Client: The target is the CbiX protein of cobalamin (vitamin B12) biosynthesis from Archaeoglobales, or possibly one domain of it.
Target sequence: MIGLIILGHGSNLPDYRKVVEMHRERLEKLGIFEEVRTAYVIEEPKLTDVLRDMRSKKVLVVPLFIAYGEHLREIEKALSEFGDKVVICDPIGESELVTYAILISALRRINVLSFE
Starting sequence of the binder, a 70-residue minibinder: DKAMEKLQALVFRLLFYFTKMEILEELAEKSGSDKRRASYERRYEKAEVKFLKIRVKVIKLRNEIAEANQ

Structure prediction before any mutation:
């Protein structure tokens, strides 16, 4: 019984949340987690509120960041009330899969380049 | 160590078939021919069978790794 939270930083740009929700939906469709939720650092819903609402016995939190930066201590403090029920993962930006995504993204536009 | 490596490999295979299903679904929707649509739909169904079998393996191995860590 394992749940997942995608933890975004947040943004006042409306497309930001749409992209995060797109990933939530994809991960939900994979069907390997009991619950897949989103939470944000600077806007609602907040991480701790989402954790209180979840039914899962264990929860993995994946930060949708390039790196932790200044947020790590705040996130760890927020998670302390949940004990070993929740584990925070490395930010997605540290994954070599992000390197592959960058490569693929660039190569999609290779045929648009002009060398003349 | 070996268990995590195996889990990663299964997850890549899972994502391969998930993506294949999405592409085939889109191609079927955009097809102007009943014959092409039917072909894409059959290929989708074959990919889905593989996806579902791999998903079972992913969940099982994930749970085994989690239980071993206590």
């Amino acid at each position: 019984m394992i749940g997942l939270i995608i933890l975004g930083h947040g943004s006042n740009l409306p497309d930001y949340r749409k992209v995060v929700e797109m990933h939530r939906e994809r991960l939900e469709k994979l069907g390997i987690f009991e619950e897949v939720r989103t939470a944000y650092v600077i806007e609602e819903p907040k991480l701790t509120d989402v954790l209180r609402d979840m039914r899962s016995k264990k929860v993995l939190v994946v930060p949708l960041f390039i790196a932790y930066g200044e947020h790590l201590r705040e996130i760890e403090k927020a998670l302390s009330e949940f004990g070993d029920k929740v584990v925070i993962c490395d930010p997605i930006g540290e994954s070599e899969l992000v390197t592959y995504a960058i490569l693929i993204s660039a190569l999609r536009r290779i045929n648009v380049l002009s060398f003349e | 160590d070996k268990a995590m490596e195996k889990l990663q490999a299964l997850v890549f295979r899972l994502l391969f078939y998930f993506t294949k299903m999405e592409i085939l679904e889109e191609l079927a929707e955009k097809s102007g021919s009943d014959k092409r649509r039917a072909s894409y739909e059959r290929r989708y169904e074959k990919a889905e069978v593989k996806f579902l079998k791999i998903r079972v393996k992913v969940i099982k191995l994930r749970n085994e790794i989690a239980e071993a860590n206590q």
Consultant: The structures and the binding outcomes discussed here are all computed by a model; none is measured.

Client: The first round changes one residue in the binder's helix 1, Phe18Leu. What happens?

Consultant: The mutation is predicted to weaken binding, so the parent sequence stays as it is. Phe18 lies against the target's Lys29 and Leu30, and Leu18 still touches both. Around it, binder Leu15 loses its contact with Leu30, while Glu22 gains a salt bridge with the target's Arg26. Those new polar contacts don't make up the difference, probably because leucine is smaller than phenylalanine and lacks its flat aromatic face.

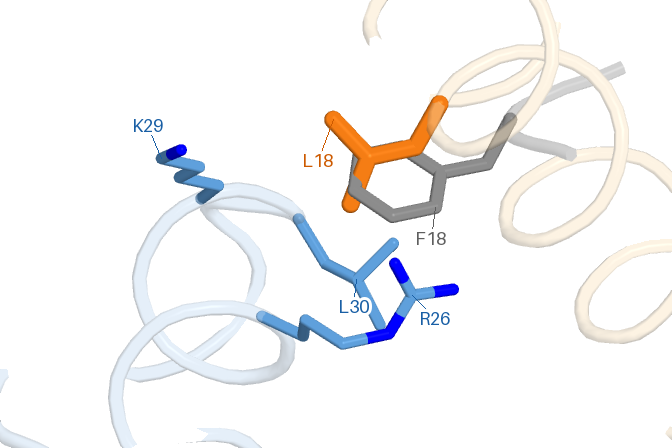
Phe18Leu, with the old side chain in gray, the new one in orange and the target's Arg26, Lys29 and Leu30 in blue. Each close-up shows one of several predicted models, with close polar atoms joined by dashes; the description keeps to bonds found in a majority of the models.

Client: And a polar residue at the same place, Phe18Gln?

Consultant: Another predicted loss, and the parent sequence is kept. The model doesn't settle on a clear position for Gln18, so its contacts can't be read. What is clear is what goes missing: the aromatic contact with the target's Lys29 and Leu30. A polar side chain is likely a poor partner for Leu30, which is greasy.

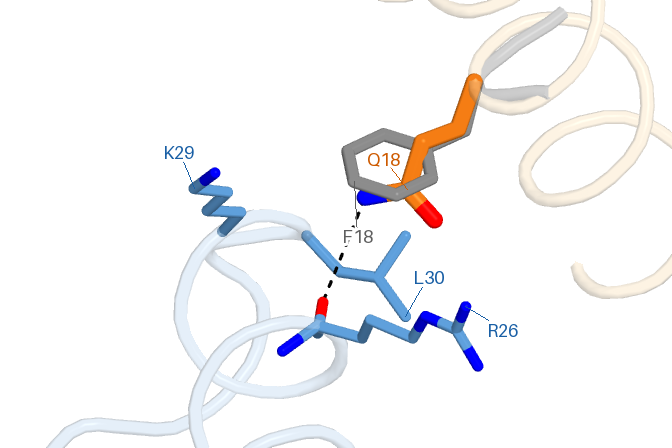
Phe18Gln beside the target's Arg26, Lys29 and Leu30.

Client: The next round moves to helix 2 with Phe51Tyr, which adds only a hydroxyl group. Does the binder tolerate it?

Consultant: Not according to the model, which expects weaker binding; the parent sequence doesn't change. Phe51 rests against the target's Leu30. Tyr51 keeps that contact and adds a hydrogen bond to the backbone of Leu30, but binder Arg55 loses its own hydrogen bond to that same backbone. One polar contact seems to replace another, with a polar group now added to a greasy contact.

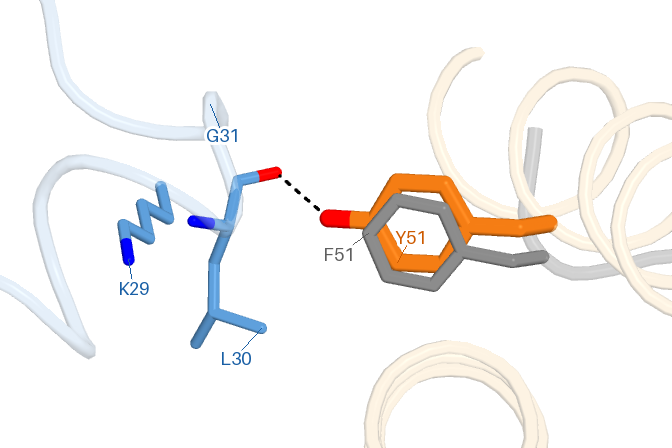
Phe51Tyr near the target's Lys29, Gly31 and Leu30.

Client: Further along helix 2, Arg62Met swaps a charged side chain for a greasy one. What is the result?

Consultant: This mutation is predicted to strengthen binding, and Met62 joins the parent sequence. Arg62 touches the target's Ile2 and hydrogen-bonds to the backbone of Ile32. Met62 gives up that bond but lies against Ile2, Ile32 and Phe33. The hydrogen bond from Arg55 to Leu30 disappears too, so the gain comes despite two lost polar contacts. The likely reason is that an uncharged, flexible side chain suits three hydrophobic neighbors better.

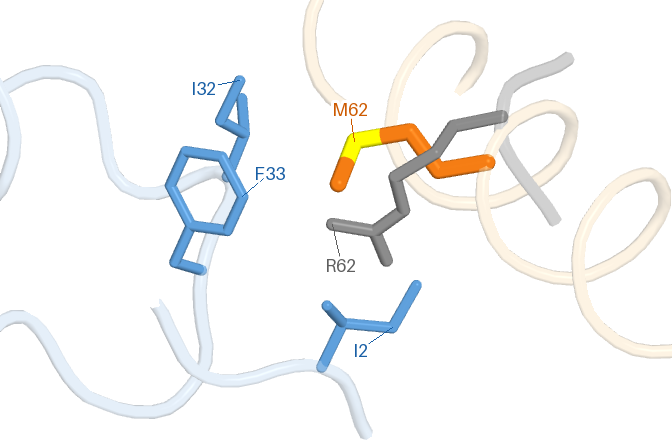
Arg62Met with the target's Ile2, Ile32 and Phe33.

Client: Now three mutations together: Leu14Met in helix 1, with Val58Thr and Ala66Glu in helix 2.

Consultant: Together they are predicted to weaken binding, and none is adopted. Met14 keeps Leu14's contact with the target's Ile32. Thr58 only grazes Ile32, where Val58 sits firmly against it. Glu66 gains contact with Ile2 and Lys58, where Ala66 has almost none. Thr58 is a plausible weak point, being more polar than valine, but the round can't separate the three.

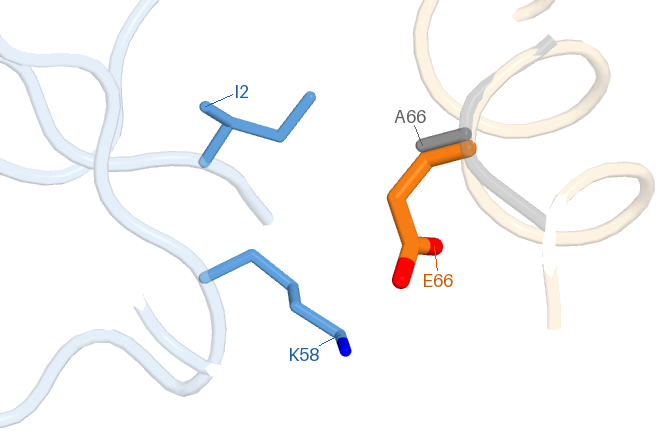
Ala66Glu near the target's Ile2 and Lys58.

Client: What about Lys6Glu in helix 1, with Ser39Ile and Lys53Glu in helix 2?

Consultant: Predicted binding stays about the same, and the parent sequence is retained. None of the three positions has a steady contact with the target, before or after. That fits the flat result, even though two of the changes reverse a charge.

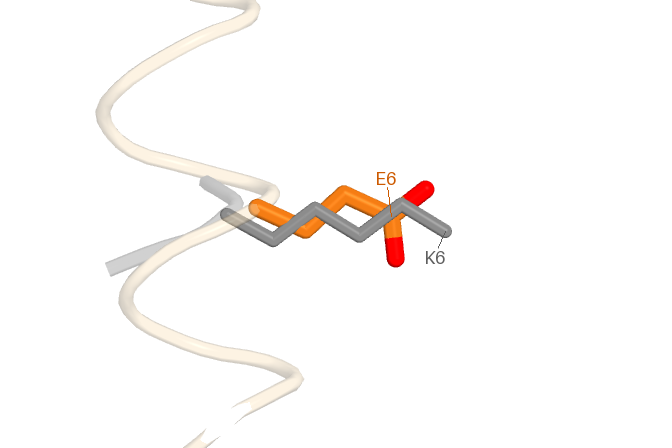
Lys6Glu, with no target residue close enough to be drawn.

Client: The next set enlarges two side chains in helix 1, Leu14Phe and Phe18Trp, and adds Asn63Gln in helix 2.

Consultant: The trio brings a predicted loss, so the parent sequence carries on without it. Phe14 touches the target's Leu30 as well as Ile32, and Trp18 keeps Phe18's contacts with Lys29 and Leu30. Gln63 makes only a faint contact with Met1, much as Asn63 does with Met1 and Ile2. Meanwhile binder Phe51 loses its hold on Leu30. The added bulk may crowd Phe51 out, though no single mutation can be blamed.

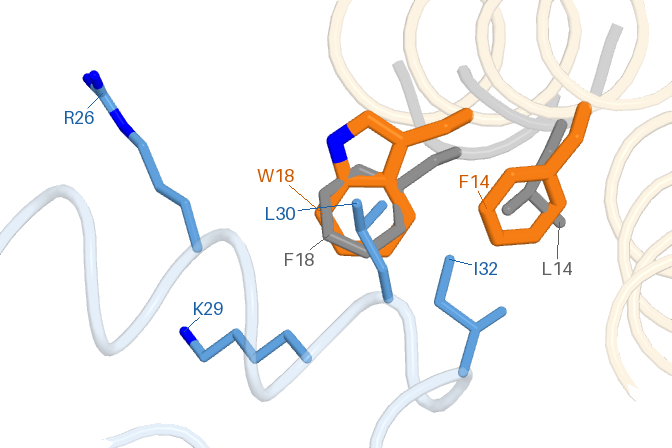
Phe18Trp and Leu14Phe around the target's Arg26, Lys29, Leu30 and Ile32.

Client: Then a small change near the start of helix 1, Ala3Ser.

Consultant: It makes no real difference to predicted binding, and the parent sequence keeps Ala3. Neither alanine nor serine has a steady contact with the target here, so there is little for the change to act on.

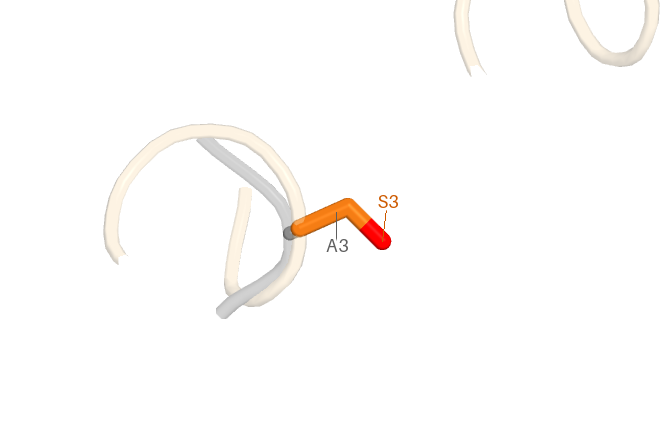
Ala3Ser, with no target residue close enough to be drawn.

Client: Three more at once: Phe12Ala and Leu15Ile in helix 1, and Met62Val in helix 2.

Consultant: This is a large predicted loss, and all three are dropped. Phe12 touches the target's Leu97, and Ala12 touches nothing steadily. Leu15 rests on Leu30, but Ile15 loses that contact. Val62 keeps Ile2 but lets go of Ile32 and Phe33. Contact is lost at all three places, probably in part because alanine and valine are shorter than the residues they replace; the share of each is unknown.

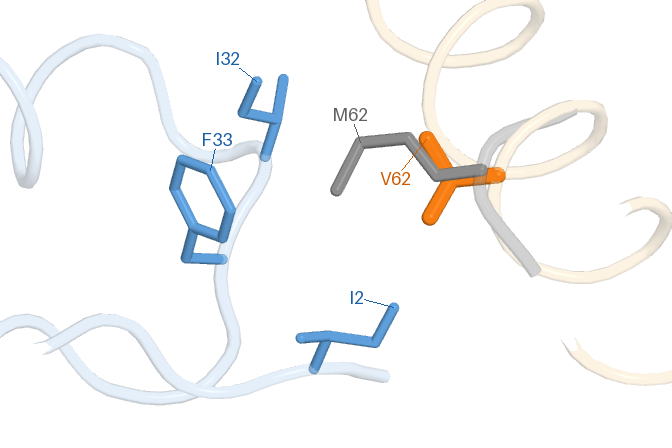
Met62Val with the target's Ile2, Ile32 and Phe33.

Client: Position 15 comes up again, alone this time and with a much larger residue: Leu15Trp.

Consultant: A predicted gain, and Trp15 enters the parent sequence alongside Met62. Leu15 touches only the target's Leu30, whereas Trp15 covers both Leu30 and Arg26. Nearby, binder Leu14 now rests on Leu30, and Glu22 forms a salt bridge with Arg26. The broad aromatic side chain likely helps by offering more surface to both target residues.

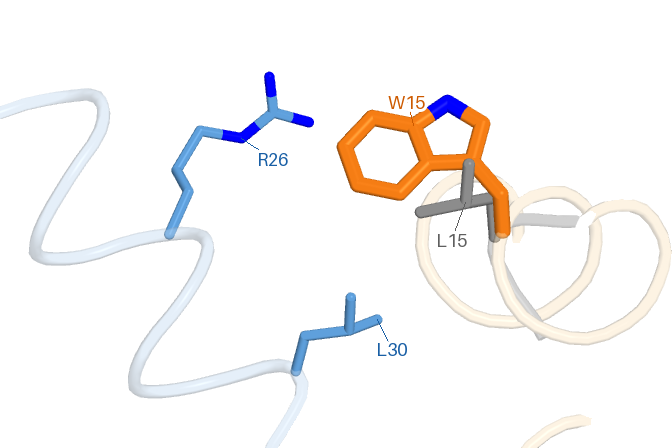
Leu15Trp beside the target's Arg26 and Leu30.

Client: Next, three neighbors in helix 2: Arg55Asn, Val58Ile and Ile59Lys.

Consultant: The model expects weaker binding from this combination, and the parent sequence is unchanged. Arg55 lies along the target's Gly31 and Ile32; Asn55 instead hydrogen-bonds to the backbone of Leu30 and Gly31. Ile58 and Lys59 both still touch Ile32, as Val58 and Ile59 do. Putting a charged lysine against a greasy isoleucine is a likely cost, but the three aren't tested apart.

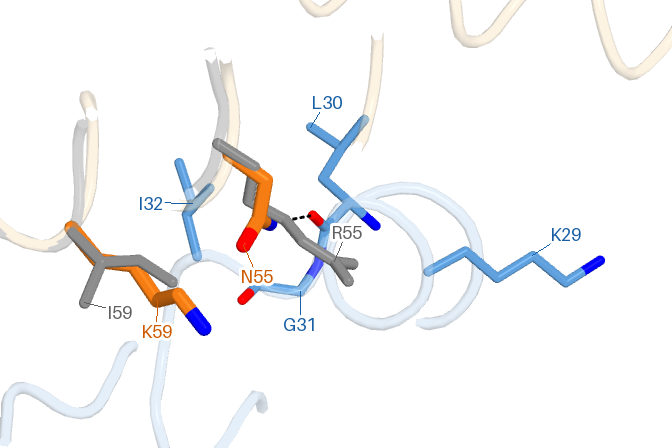
Arg55Asn and Ile59Lys near the target's Lys29, Leu30, Gly31 and Ile32.

Client: What if Leu14Ala and Phe18Met in helix 1 are combined with Phe51Tyr in helix 2?

Consultant: Binding is predicted to weaken, and the parent sequence stands. Ala14 hardly reaches the target's Leu30, which Leu14 covers. Met18 still touches Lys29 and Leu30. Tyr51 trades its greasy contact with Leu30 for hydrogen bonds to the backbone of Lys29 and Leu30, and the salt bridge between Glu22 and Arg26 is lost. Less hydrophobic cover on Leu30 is a reasonable explanation. Phe51Tyr also loses on its own in the earlier parent, but its share here is unknown.

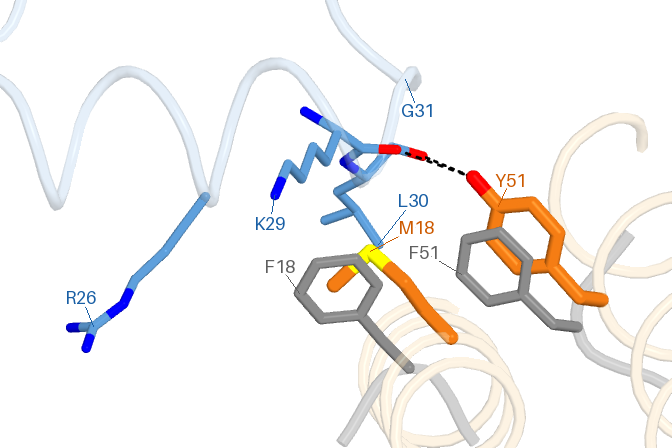
Phe18Met and Phe51Tyr around the target's Arg26, Lys29, Leu30 and Gly31.

Client: And Phe51Ile, which keeps position 51 greasy but not aromatic?

Consultant: On its own, this mutation is predicted to weaken binding; Phe51 remains. Ile51 has no steady contact with the target, so Phe51's hold on Leu30 is gone. Arg55 gains hydrogen bonds to the backbone of Lys29 and Leu30, yet Trp15 loses Arg26, and so does Glu22. Isoleucine is probably too small to replace phenylalanine here.

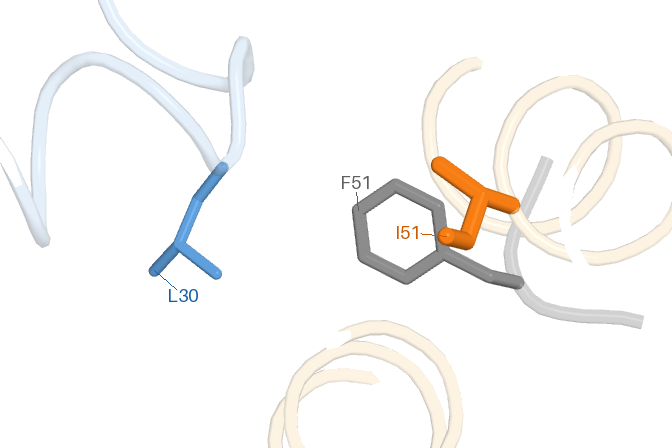
Phe51Ile with the target's Leu30.

Client: The next round restores the starting residue at position 62, Met62Arg, now with Trp15 present.

Consultant: That is a predicted loss, so Met62 stays in the parent sequence. Arg62 returns to touching the target's Ile2 and hydrogen-bonding to the backbone of Ile32, and the contact with Phe33 goes. Arg55 also regains its hydrogen bond to Leu30, without rescuing the result. The greasy side chain is thus favored over the charged one with either residue at position 15.

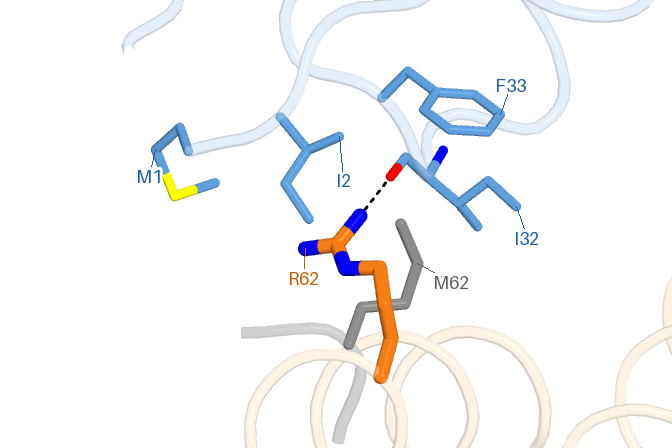
Met62Arg near the target's Met1, Ile2, Ile32 and Phe33.

Client: Back in helix 1, what does Gln8Met do?

Consultant: Very little: predicted binding is about level, and the parent sequence keeps Gln8. Neither side chain has a steady contact with the target, so a greasier residue has nothing there to work with.

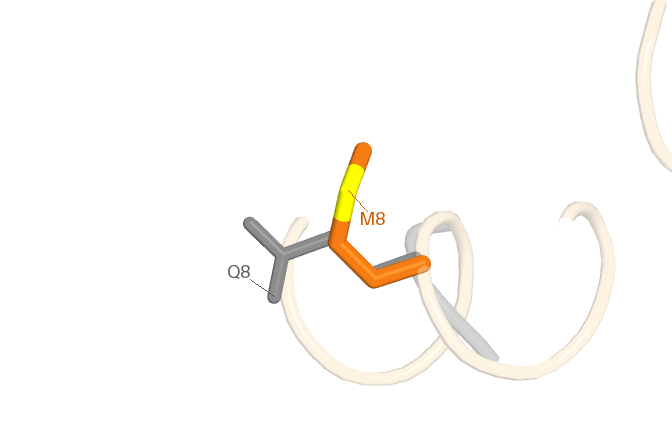
Gln8Met, with no target residue close enough to be drawn.

Client: The same Gln8Met now comes with Ala9Lys and Phe12Gly, all in helix 1.

Consultant: This set is predicted to strengthen binding, and all three mutations enter the parent sequence. The contacts don't explain why. None of the three positions steadily touches the target before or after; even Phe12 has no steady contact in this parent. Gln8Met is neutral alone, so the gain probably depends on Ala9Lys, Phe12Gly or the combination, but nothing here separates them.

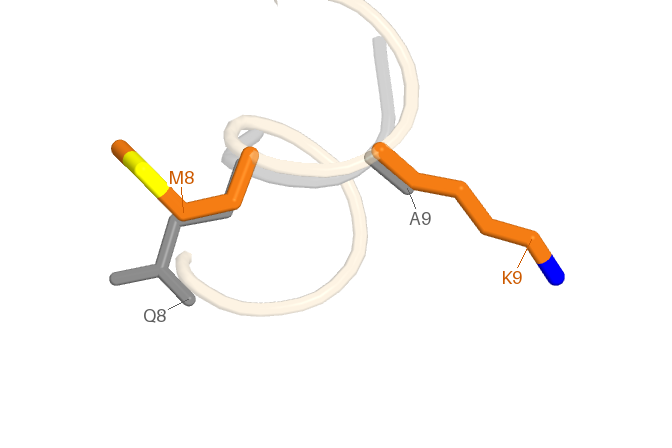
Gln8Met and Ala9Lys, with no target residue close enough to be drawn.

Client: Then three conservative changes: Phe18Ile and Glu22Asp in helix 1, and Ile59Val in helix 2.

Consultant: They are predicted to weaken binding together, and the parent sequence is left alone. Ile18 still touches the target's Lys29 and Leu30, and Val59 still touches Ile32. Asp22 switches its salt bridge from Arg26 to Lys29, and Trp15 loses Arg26. All three new side chains are smaller than the old ones, which may cost contact, but the blame can't be divided.

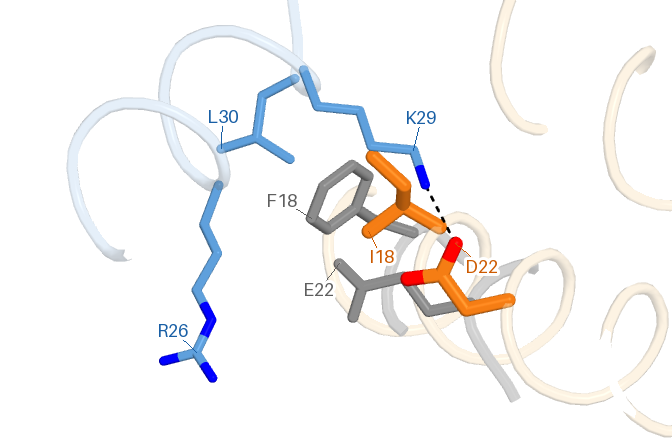
Phe18Ile and Glu22Asp with the target's Arg26, Lys29 and Leu30.

Client: Which sequence comes out best overall?

Consultant: The parent sequence as it now stands, with Gln8Met, Ala9Lys, Phe12Gly, Leu15Trp and Arg62Met. Its predicted gain over the starting sequence is large.
Final sequence: DKAMEKLMKLVGRLWFYFTKMEILEELAEKSGSDKRRASYERRYEKAEVKFLKIRVKVIKLMNEIAEANQ

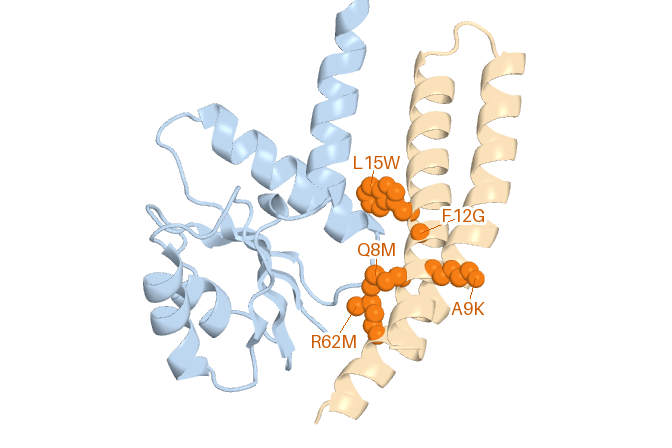
The whole final complex, with the target in pale blue, the binder in pale orange and the side chains that differ from the start as orange spheres.

Client: So what does this target want from a binder?

Consultant: The predictions favor a greasy, partly aromatic surface over the target's Leu30 and Ile32. At position 18, phenylalanine is preferred: leucine and glutamine each lose alone, and tryptophan, methionine and isoleucine appear only in losing sets. Position 51 also favors phenylalanine, since tyrosine and isoleucine both lose alone. Position 15 favors tryptophan, which reaches Arg26 as well as Leu30.

At position 62, methionine is favored over arginine in both directions, to cover Ile2, Ile32 and Phe33. Valine there appears only in the set with the large loss.

The evidence is softer elsewhere. Leu14, Arg55, Val58 and Ile59 all touch the target, and every set that alters them loses, but none is tested alone. Glu22 suits the positive charge of Arg26, with the same caution about aspartate.

What to avoid is trading greasy contact for polar contact: extra hydrogen bonds to the backbone around Leu30 often accompany predicted losses. Positions without steady contact mostly tolerate change, though the set at 8, 9 and 12 shows that a gain can arise where the contacts give no reason for it.